# Side-chain swaps in a minibinder against an Scr1 family regulator

The target is an Scr1 family TA system antitoxin-like transcriptional regulator from Nocardiopsis.

Target sequence: MTTTPTDHRALAAHMMFGQREIGRQEAAGPVDHWCPTGVPGYMQTEEYATAVLRAEDTYTDDEAAQAVADRMVRTSILRTITEQPRRVLVTRAGIERPILTSAAMSRQWAQLADLARLDHVDLRVLPPYVPVYPTGFQILHGAPGGRVLVEGPTGGYTPPGEPAQVQGAYQSLFSALWKMSNPYPG

Starting binder: MSDDDIRALIEALRRRIRSKEELEAFLELIFELEEDGDIDPEIVDALYDAVFDFSDDIDRRRR

Co-folded model of the target and the binder:
């Protein structure tokens, strides 16, 4: 990397990575994923990903197309690298938000159903009466000691602190939510 | 393997991998090579990066 970011971007860069690095980590080991506000990235249709990425209003048209294409590769990784189990936890409210036309949302829901049938994918839904931890995160077990990726406005980041303590805290939270969940479709 | 050699390999692969189906077969192959552990990690990294580039190329041809 030859780019010299600004002071605040330099700090963020030590803790952030983009779609390609996320996909590499998703291929490298098991994933535990809490996604409370929408459809998980690697389960999105192209239409859904386009809507979400354009809502951020931080991309040129070419950058948005690139970001969508990168996200679709994460779906291909999910489909083809079946040795890496995924535990994926969503909310009914998140996956049912009608951010697209009825026809496009139906295609998105069909994709969720298809991916939920994969043997290495365990998709669950947190019941509406359970208090919701509002911030999505992934625990990427392929990284040494496990890596936590928290969703942020400039991309995913790993919280500061001792890696094992950070991973342990998020793993405990994920496990608690998981115990209260039901198999998709709910 | 030099940077030029890696670049030449990726260009050869770009000519072969032109569909989503071929891309997914390539992903499976990369994973197998990485799991084997005999391949230079730098090459494995470049192959994964190429998957993303090829996906973009495939999408651009359809637009």
């Amino acid at each position: 990397m030859t780019t010299t970011p600004t002071d605040h971007r330099a700090l963020a860069a030590h803790m952030m990575f983009g779609q390609r690095e996320i996909g590499r980590q998703e291929a490298a080991g098991p994933v535990d994923h809490w996604c409370p506000t929408g459809v998980p990235g690697y389960m999105q249709t192209e239409e859904y990903a386009t809507a979400v990425l354009r809502a951020e209003d931080t991309y040129t048209d070419d950058e948005a197309a690139q970001a969508v294409a990168d996200r679709m590769v994460r779906t291909s990784i999910l489909r083809t690298i079946t040795e890496q189990p995924r535990r994926v936890l969503v909310t009914r409210a998140g996956i049912e938000r009608p951010i697209l036309t009825s026809a496009a949302m139906s295609r998105q829901w069909a994709q969720l159903a298809d991916l939920a049938r994969l043997d290495h994918v365990d998709l669950r839904v947190l019941p509406p009466y359970v208090p919701v931890y509002p911030t999505g995160f992934q625990i990427l077990h392929g990284a040494p000691g496990g890596r936590v990726l928290v969703e942020g406005p400039t991309g995913g980041y790993t919280p500061p602190g001792e890696p094992a303590q950070v991973q342990g805290a998020y793993q405990s939270l994920f496990s608690a939510l998981w115990k209260m969940s039901n198999p998709y479709p709910g | 393997m030099s940077d030029d050699d890696i670049r030449a390999l990726i260009e050869a692969l770009r000519r072969r991998i032109r569909s989503k189906e071929e891309l997914e077969a390539f992903l499976e192959l990369i994973f197998e090579l990485e799991e084997d552990g005999d391949i230079d990690p730098e090459i494995v990294d470049a192959l994964y990066d190429a998957v993303f580039d090829f996906s973009d190329d495939i999408d651009r041809r359809r637009r």

All structures and effects here are computed predictions, not measurements.

## Arg63 to His

The model says histidine in place of the binder's Arg63 greatly weakens the interface. This terminal loop arginine only grazes the target's Ala65, yet the mutant cannot be placed reliably. The contacts do not explain why.

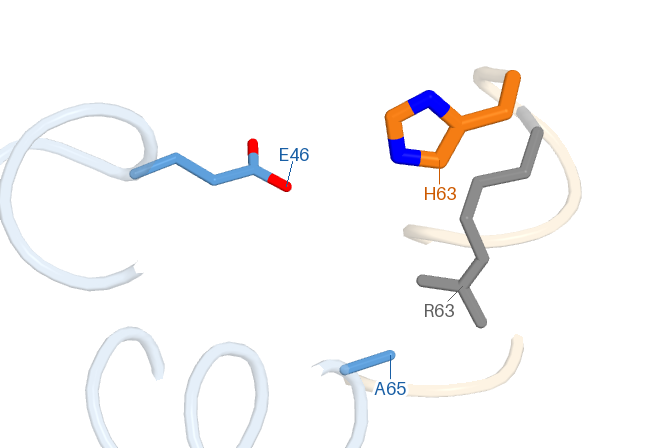
His63 (orange) overlaid on the earlier pose with Arg63 (gray), near target Glu46 and Ala65 (blue). These views use one predicted model apiece and draw its polar contacts as dashes; the text goes by what most predictions agree on, which may be fewer bonds.

## Phe31 to Ala, Asp53 to Asn, Asp56 to Glu

Alanine in place of Phe31, asparagine in place of Asp53 and glutamate in place of Asp56 leave a much weaker predicted binder. Originally, Phe31 on helix 2 packs against target Ile81 and Glu83. On helix 3, Asp53 salt-bridges target Arg20 and Asp56 touches target Gln66. No dependable pose emerges, perhaps because a ring and a charge disappear together.

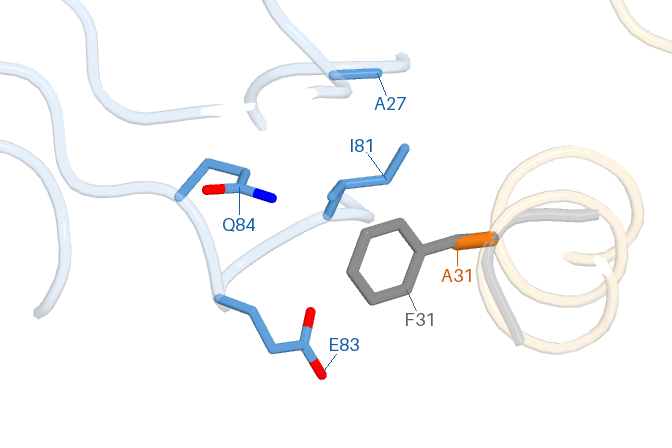
Ala31 overlaid on the earlier pose, near target Ile81 and Glu83.

## Leu27 to Thr, Phe31 to Lys, Asp56 to Thr

With threonine in place of both Leu27 and Asp56, and lysine in place of Phe31, modelled binding is severely impaired. Leu27, on helix 2, normally rests against target Ser76 and Ile77. The mutant's position is uncertain, but polar replacements probably suit the greasy patch around target Ile77 and Ile81 poorly.

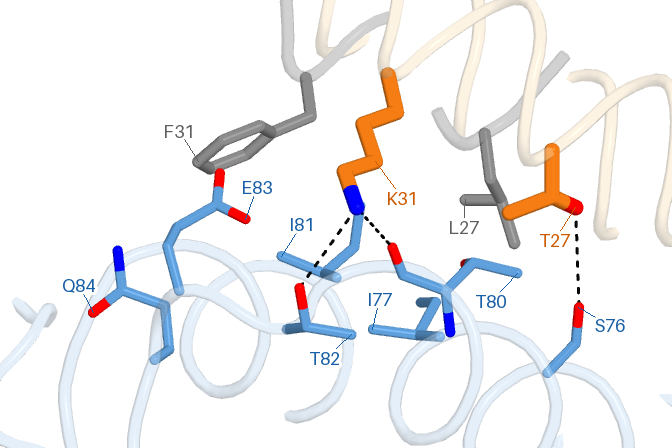
Lys31 and Thr27 with target Ser76, Ile77, Ile81 and Glu83.

## Phe52 to Tyr, Ser55 to Tyr

Tyrosine in place of both Phe52 and Ser55, on helix 3, is expected to lower affinity sharply. Tyr52 keeps phenylalanine's packing against target Arg20, Asp70 and Val73. Where serine barely reached, Tyr55 packs on target Ala69, Met72 and Val73 and hydrogen-bonds to Glu46. The binder's Asp56 loses target Gln66, but the contacts hardly explain so large a drop.

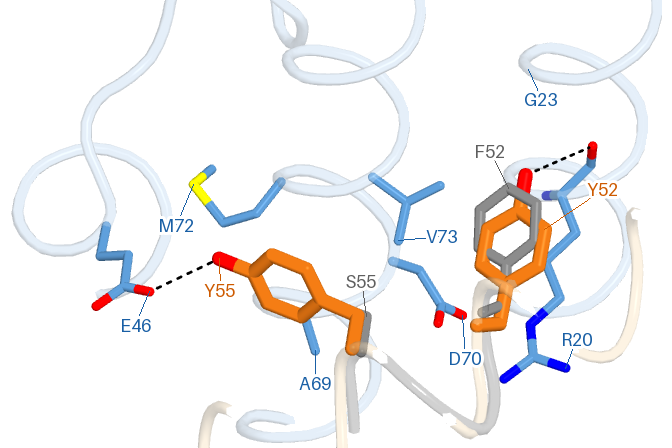
Tyr52 and Tyr55 with target Arg20, Glu46, Met72 and Val73.

## Tyr48 to Phe, Phe52 to His

With phenylalanine in place of Tyr48 and histidine in place of Phe52, the predicted interface is far less stable. Tyr48, on helix 3, had lain against target Arg24 and Ala27. No trustworthy pose remains. Histidine may be too polar beside target Val73, though the swaps cannot be separated.

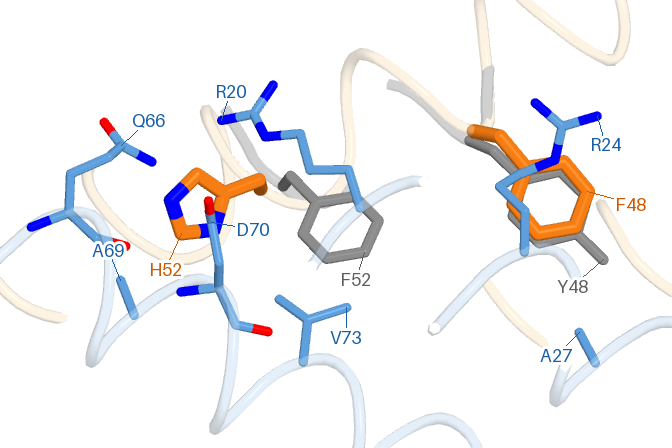
His52 and Phe48 overlaid on the earlier pose, near target Arg20, Arg24 and Val73.

## Asp45 to Ala, Arg63 to Gly

For alanine in place of Asp45 and glycine in place of Arg63, the model expects binding to fall. On helix 3, a salt bridge to target Arg24 becomes simple packing, while Gly63 makes no lasting contact. The binder's Leu27 and Phe31 gain target Thr80 and Gln84 respectively, but its Glu24 loses Ser76 and Thr80. The lost polar bonds may outweigh the new packing.

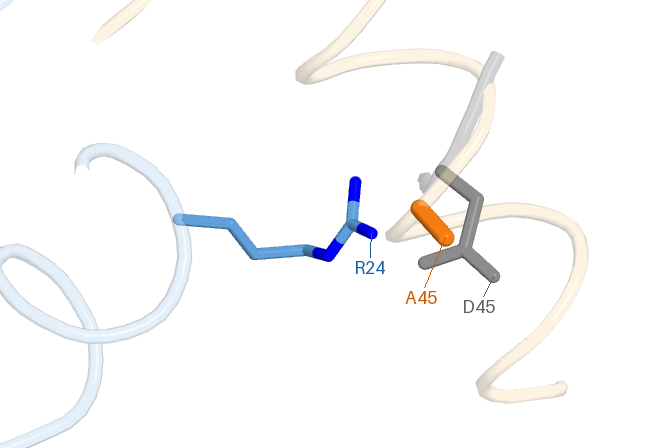
Ala45 beside target Arg24.

## Asp56 to Arg

The model says arginine in place of Asp56 greatly strengthens the interface. Aspartate only packed against target Gln66. Arginine also hydrogen-bonds to it and salt-bridges target Asp70, which apparently outweighs repulsion from the target's nearby Arg20. This mutant becomes the working design.

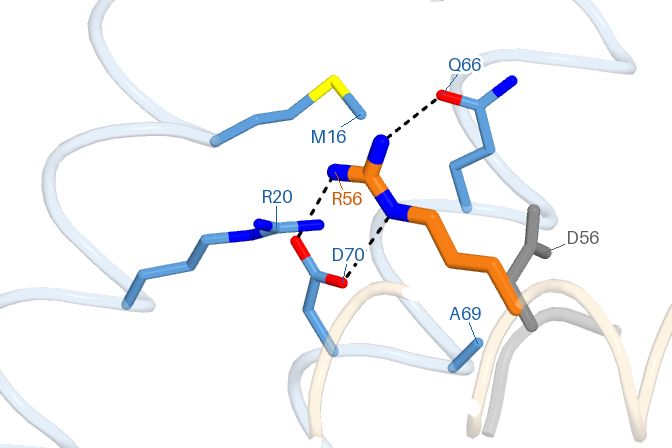
Arg56 with target Arg20, Gln66 and Asp70.

## Glu24 to Gln, Tyr48 to Trp

Glutamine in place of Glu24 and tryptophan in place of Tyr48 give a weaker predicted binder than the working design. Trp48 keeps tyrosine's contacts and adds target Ile77, and the binder's Glu28 gains target Thr80. On helix 2, however, Gln24 loses glutamate's hydrogen bond to target Ser76 and only skims the surface, which is the likelier cost.

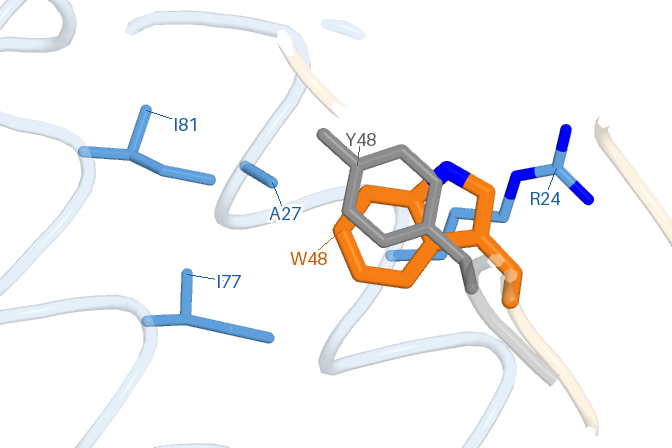
Trp48 with target Arg24, Ala27 and Ile77.

## Glu24 to Gln, Phe31 to Gln, Phe52 to Met

With glutamine in place of both Glu24 and Phe31, and methionine in place of Phe52, computed binding is badly impaired. The binder docks differently: Gln24 moves to target Glu83, Gln31 hydrogen-bonds to the target's Ala28 backbone, and Met52 shifts toward target Gly23, Arg24 and Ile77. Together, the replaced residues may help fix its orientation.

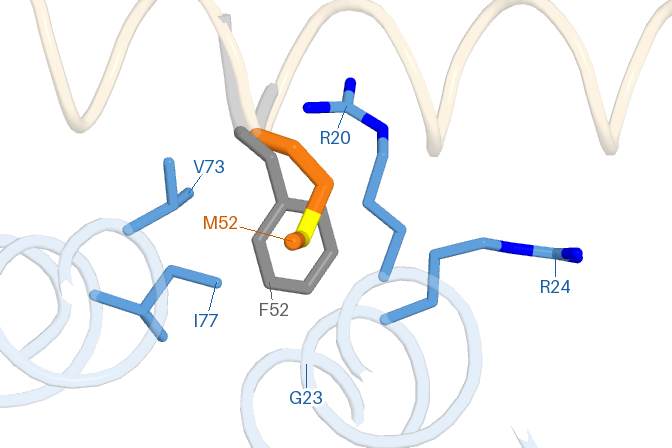
Met52 with target Arg20, Arg24 and Ile77, the old binder overlaid on the new pose.

## Phe31 to Ala, Arg56 to Pro

Alanine in place of Phe31 and proline in place of Arg56 are expected to cut affinity steeply. Ala31 still touches target Ile81 but not Glu83. Pro56 trades arginine's bonds to target Gln66 and Asp70 for contact with Ala69. Proline may also distort helix 3, where the neighboring Ser55 loses a hydrogen bond to the target's Ala69 backbone.

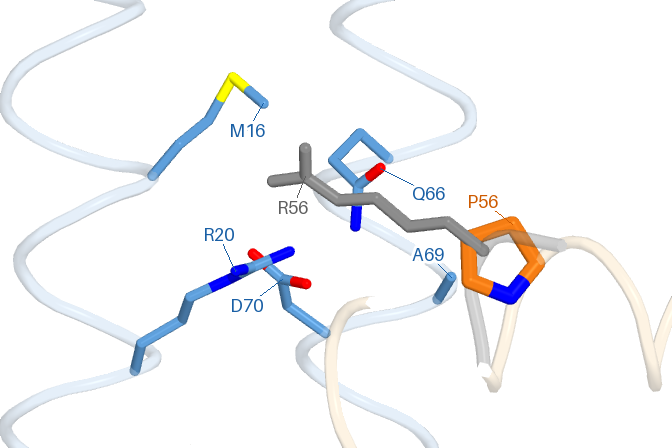
Pro56 with target Gln66, Ala69 and Asp70.

## Tyr48 to Trp, Ser55 to Asn

With tryptophan in place of Tyr48 and asparagine in place of Ser55, the modelled interface is more stable. The larger ring again reaches target Ile77. Asn55 keeps the hydrogen bond to the target's Ala69 backbone and adds packing on Val73, while the binder's Asp59 gains target Ala69. Both swaps enter the working design, further suggesting that Gln24 was the earlier tryptophan mutant's liability.

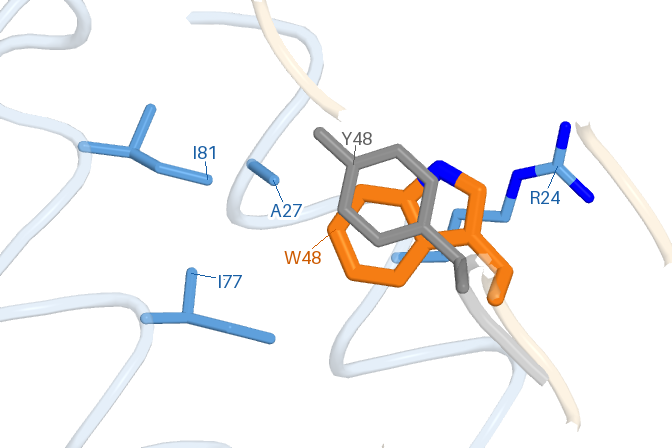
Trp48 with target Arg24, Ala27, Ile77 and Ile81.

## Glu28 to Arg, Val51 to Ala, Asp59 to Met

For arginine in place of Glu28, alanine in place of Val51 and methionine in place of Asp59, the model expects binding to rise. On helix 2, Glu28 had no steady partner, whereas Arg28 salt-bridges target Glu83 and hydrogen-bonds to the Thr80 backbone. On helix 3, Met59 removes a negative charge beside target Glu46 and packs against Glu46, Ala69 and Met72. Ala51 largely withdraws from target Val73, which the binder's Leu27 now touches. All three swaps join the working design, sharing the credit.

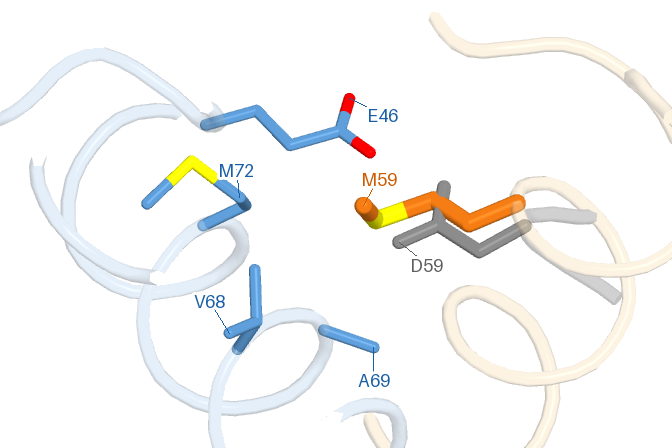
Met59 with target Glu46, Ala69 and Met72.

## Arg28 to Val, Glu34 to Gly

The model says valine in place of Arg28 and glycine in place of Glu34 leave the interface about as strong. Val28 merely packs on target Thr80, and Gly34, also on helix 2, gives up a salt bridge to target Arg24. Both lost bridges thus seem dispensable, though the working design keeps Arg28 and Glu34.

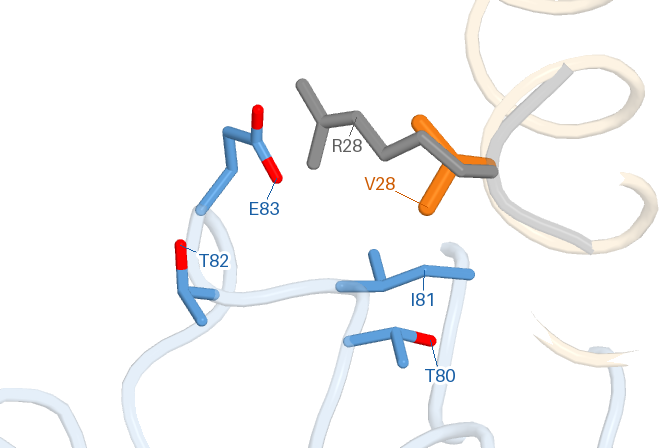
Val28 with target Thr80 and Glu83.

## Leu27 to Gln, Phe31 to Tyr, Phe52 to Met

Glutamine in place of Leu27, tyrosine in place of Phe31 and methionine in place of Phe52 leave a far weaker predicted binder. Tyr31 and Met52 keep their predecessors' partners, but Gln27 only brushes target Val73, Ser76 and Ile77. The binder's Trp48 loses target Ala27, and its Asp49 takes over Asp53's salt bridge to target Arg20. Looser hydrophobic packing is a plausible cause.

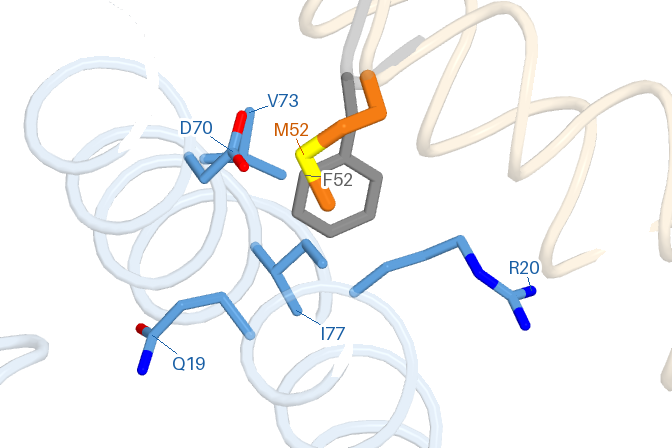
Met52 with target Arg20, Asp70 and Val73.

## Ala51 to Phe

With phenylalanine in place of Ala51, computed binding is strongly impaired. The ring packs on target Val73, and the binder's Leu27 gains target Thr80 and Ile81, but its Glu24 loses target Ser76. A site that accommodated valine and alanine may be too tight for a ring, nudging helix 2 aside.

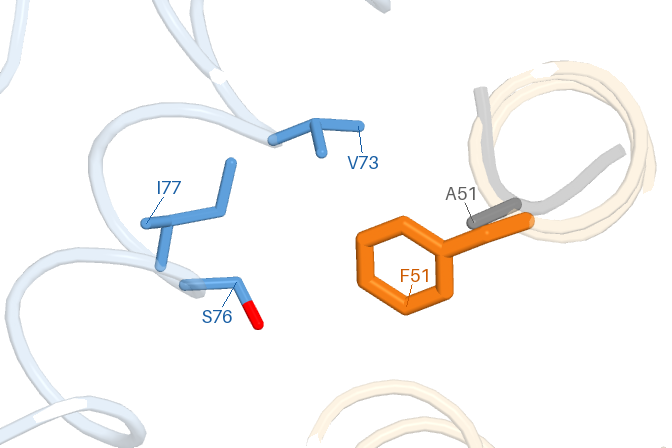
Phe51 with target Val73, Ser76 and Ile77.

## What the target wants

The best design carries Arg28, Trp48, Ala51, Asn55, Arg56 and Met59. It is predicted to bind far better than the starting binder, with a confidently modelled interface.

Final binder: MSDDDIRALIEALRRRIRSKEELEAFLRLIFELEEDGDIDPEIVDALWDAAFDFNRDIMRRRR

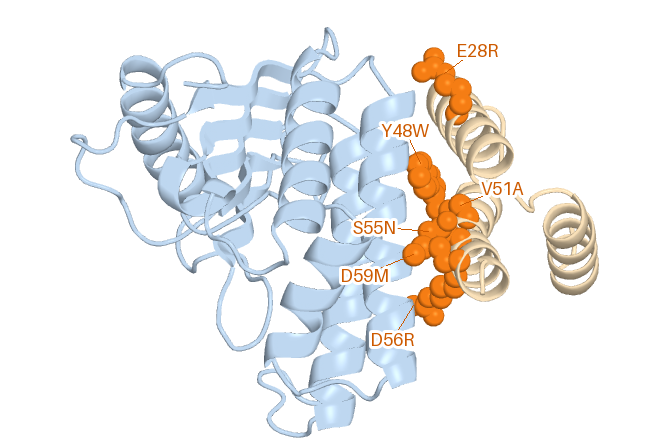
The final complex, target pale blue and binder pale orange, with changed side chains as orange spheres.

The predictions favor a hydrophobic center, with the binder's Leu27, Phe31, Trp48 and Phe52 covering target Val73, Ile77 and Ile81. Binder position 51 should stay small. Position 55 suits a compact polar residue that bonds to the target's Ala69 backbone, and position 59 suits an uncharged chain such as methionine.

Around that center, the clearest single gain is the binder's Arg56, facing target Gln66 and Asp70. The predictions also favor keeping binder Glu24 on target Ser76, binder Asp45 and Asp53 opposite target Arg24 and Arg20, and binder Arg63, which finally joins Arg62 in salt-bridging target Glu46. Binder positions 28 and 34 look more forgiving.

They disfavor a ring at binder position 51 and histidine at 63. On the less direct evidence of combined swaps, they also disfavor polar or smaller residues in the hydrophobic center, tyrosine at 55 and proline at 56.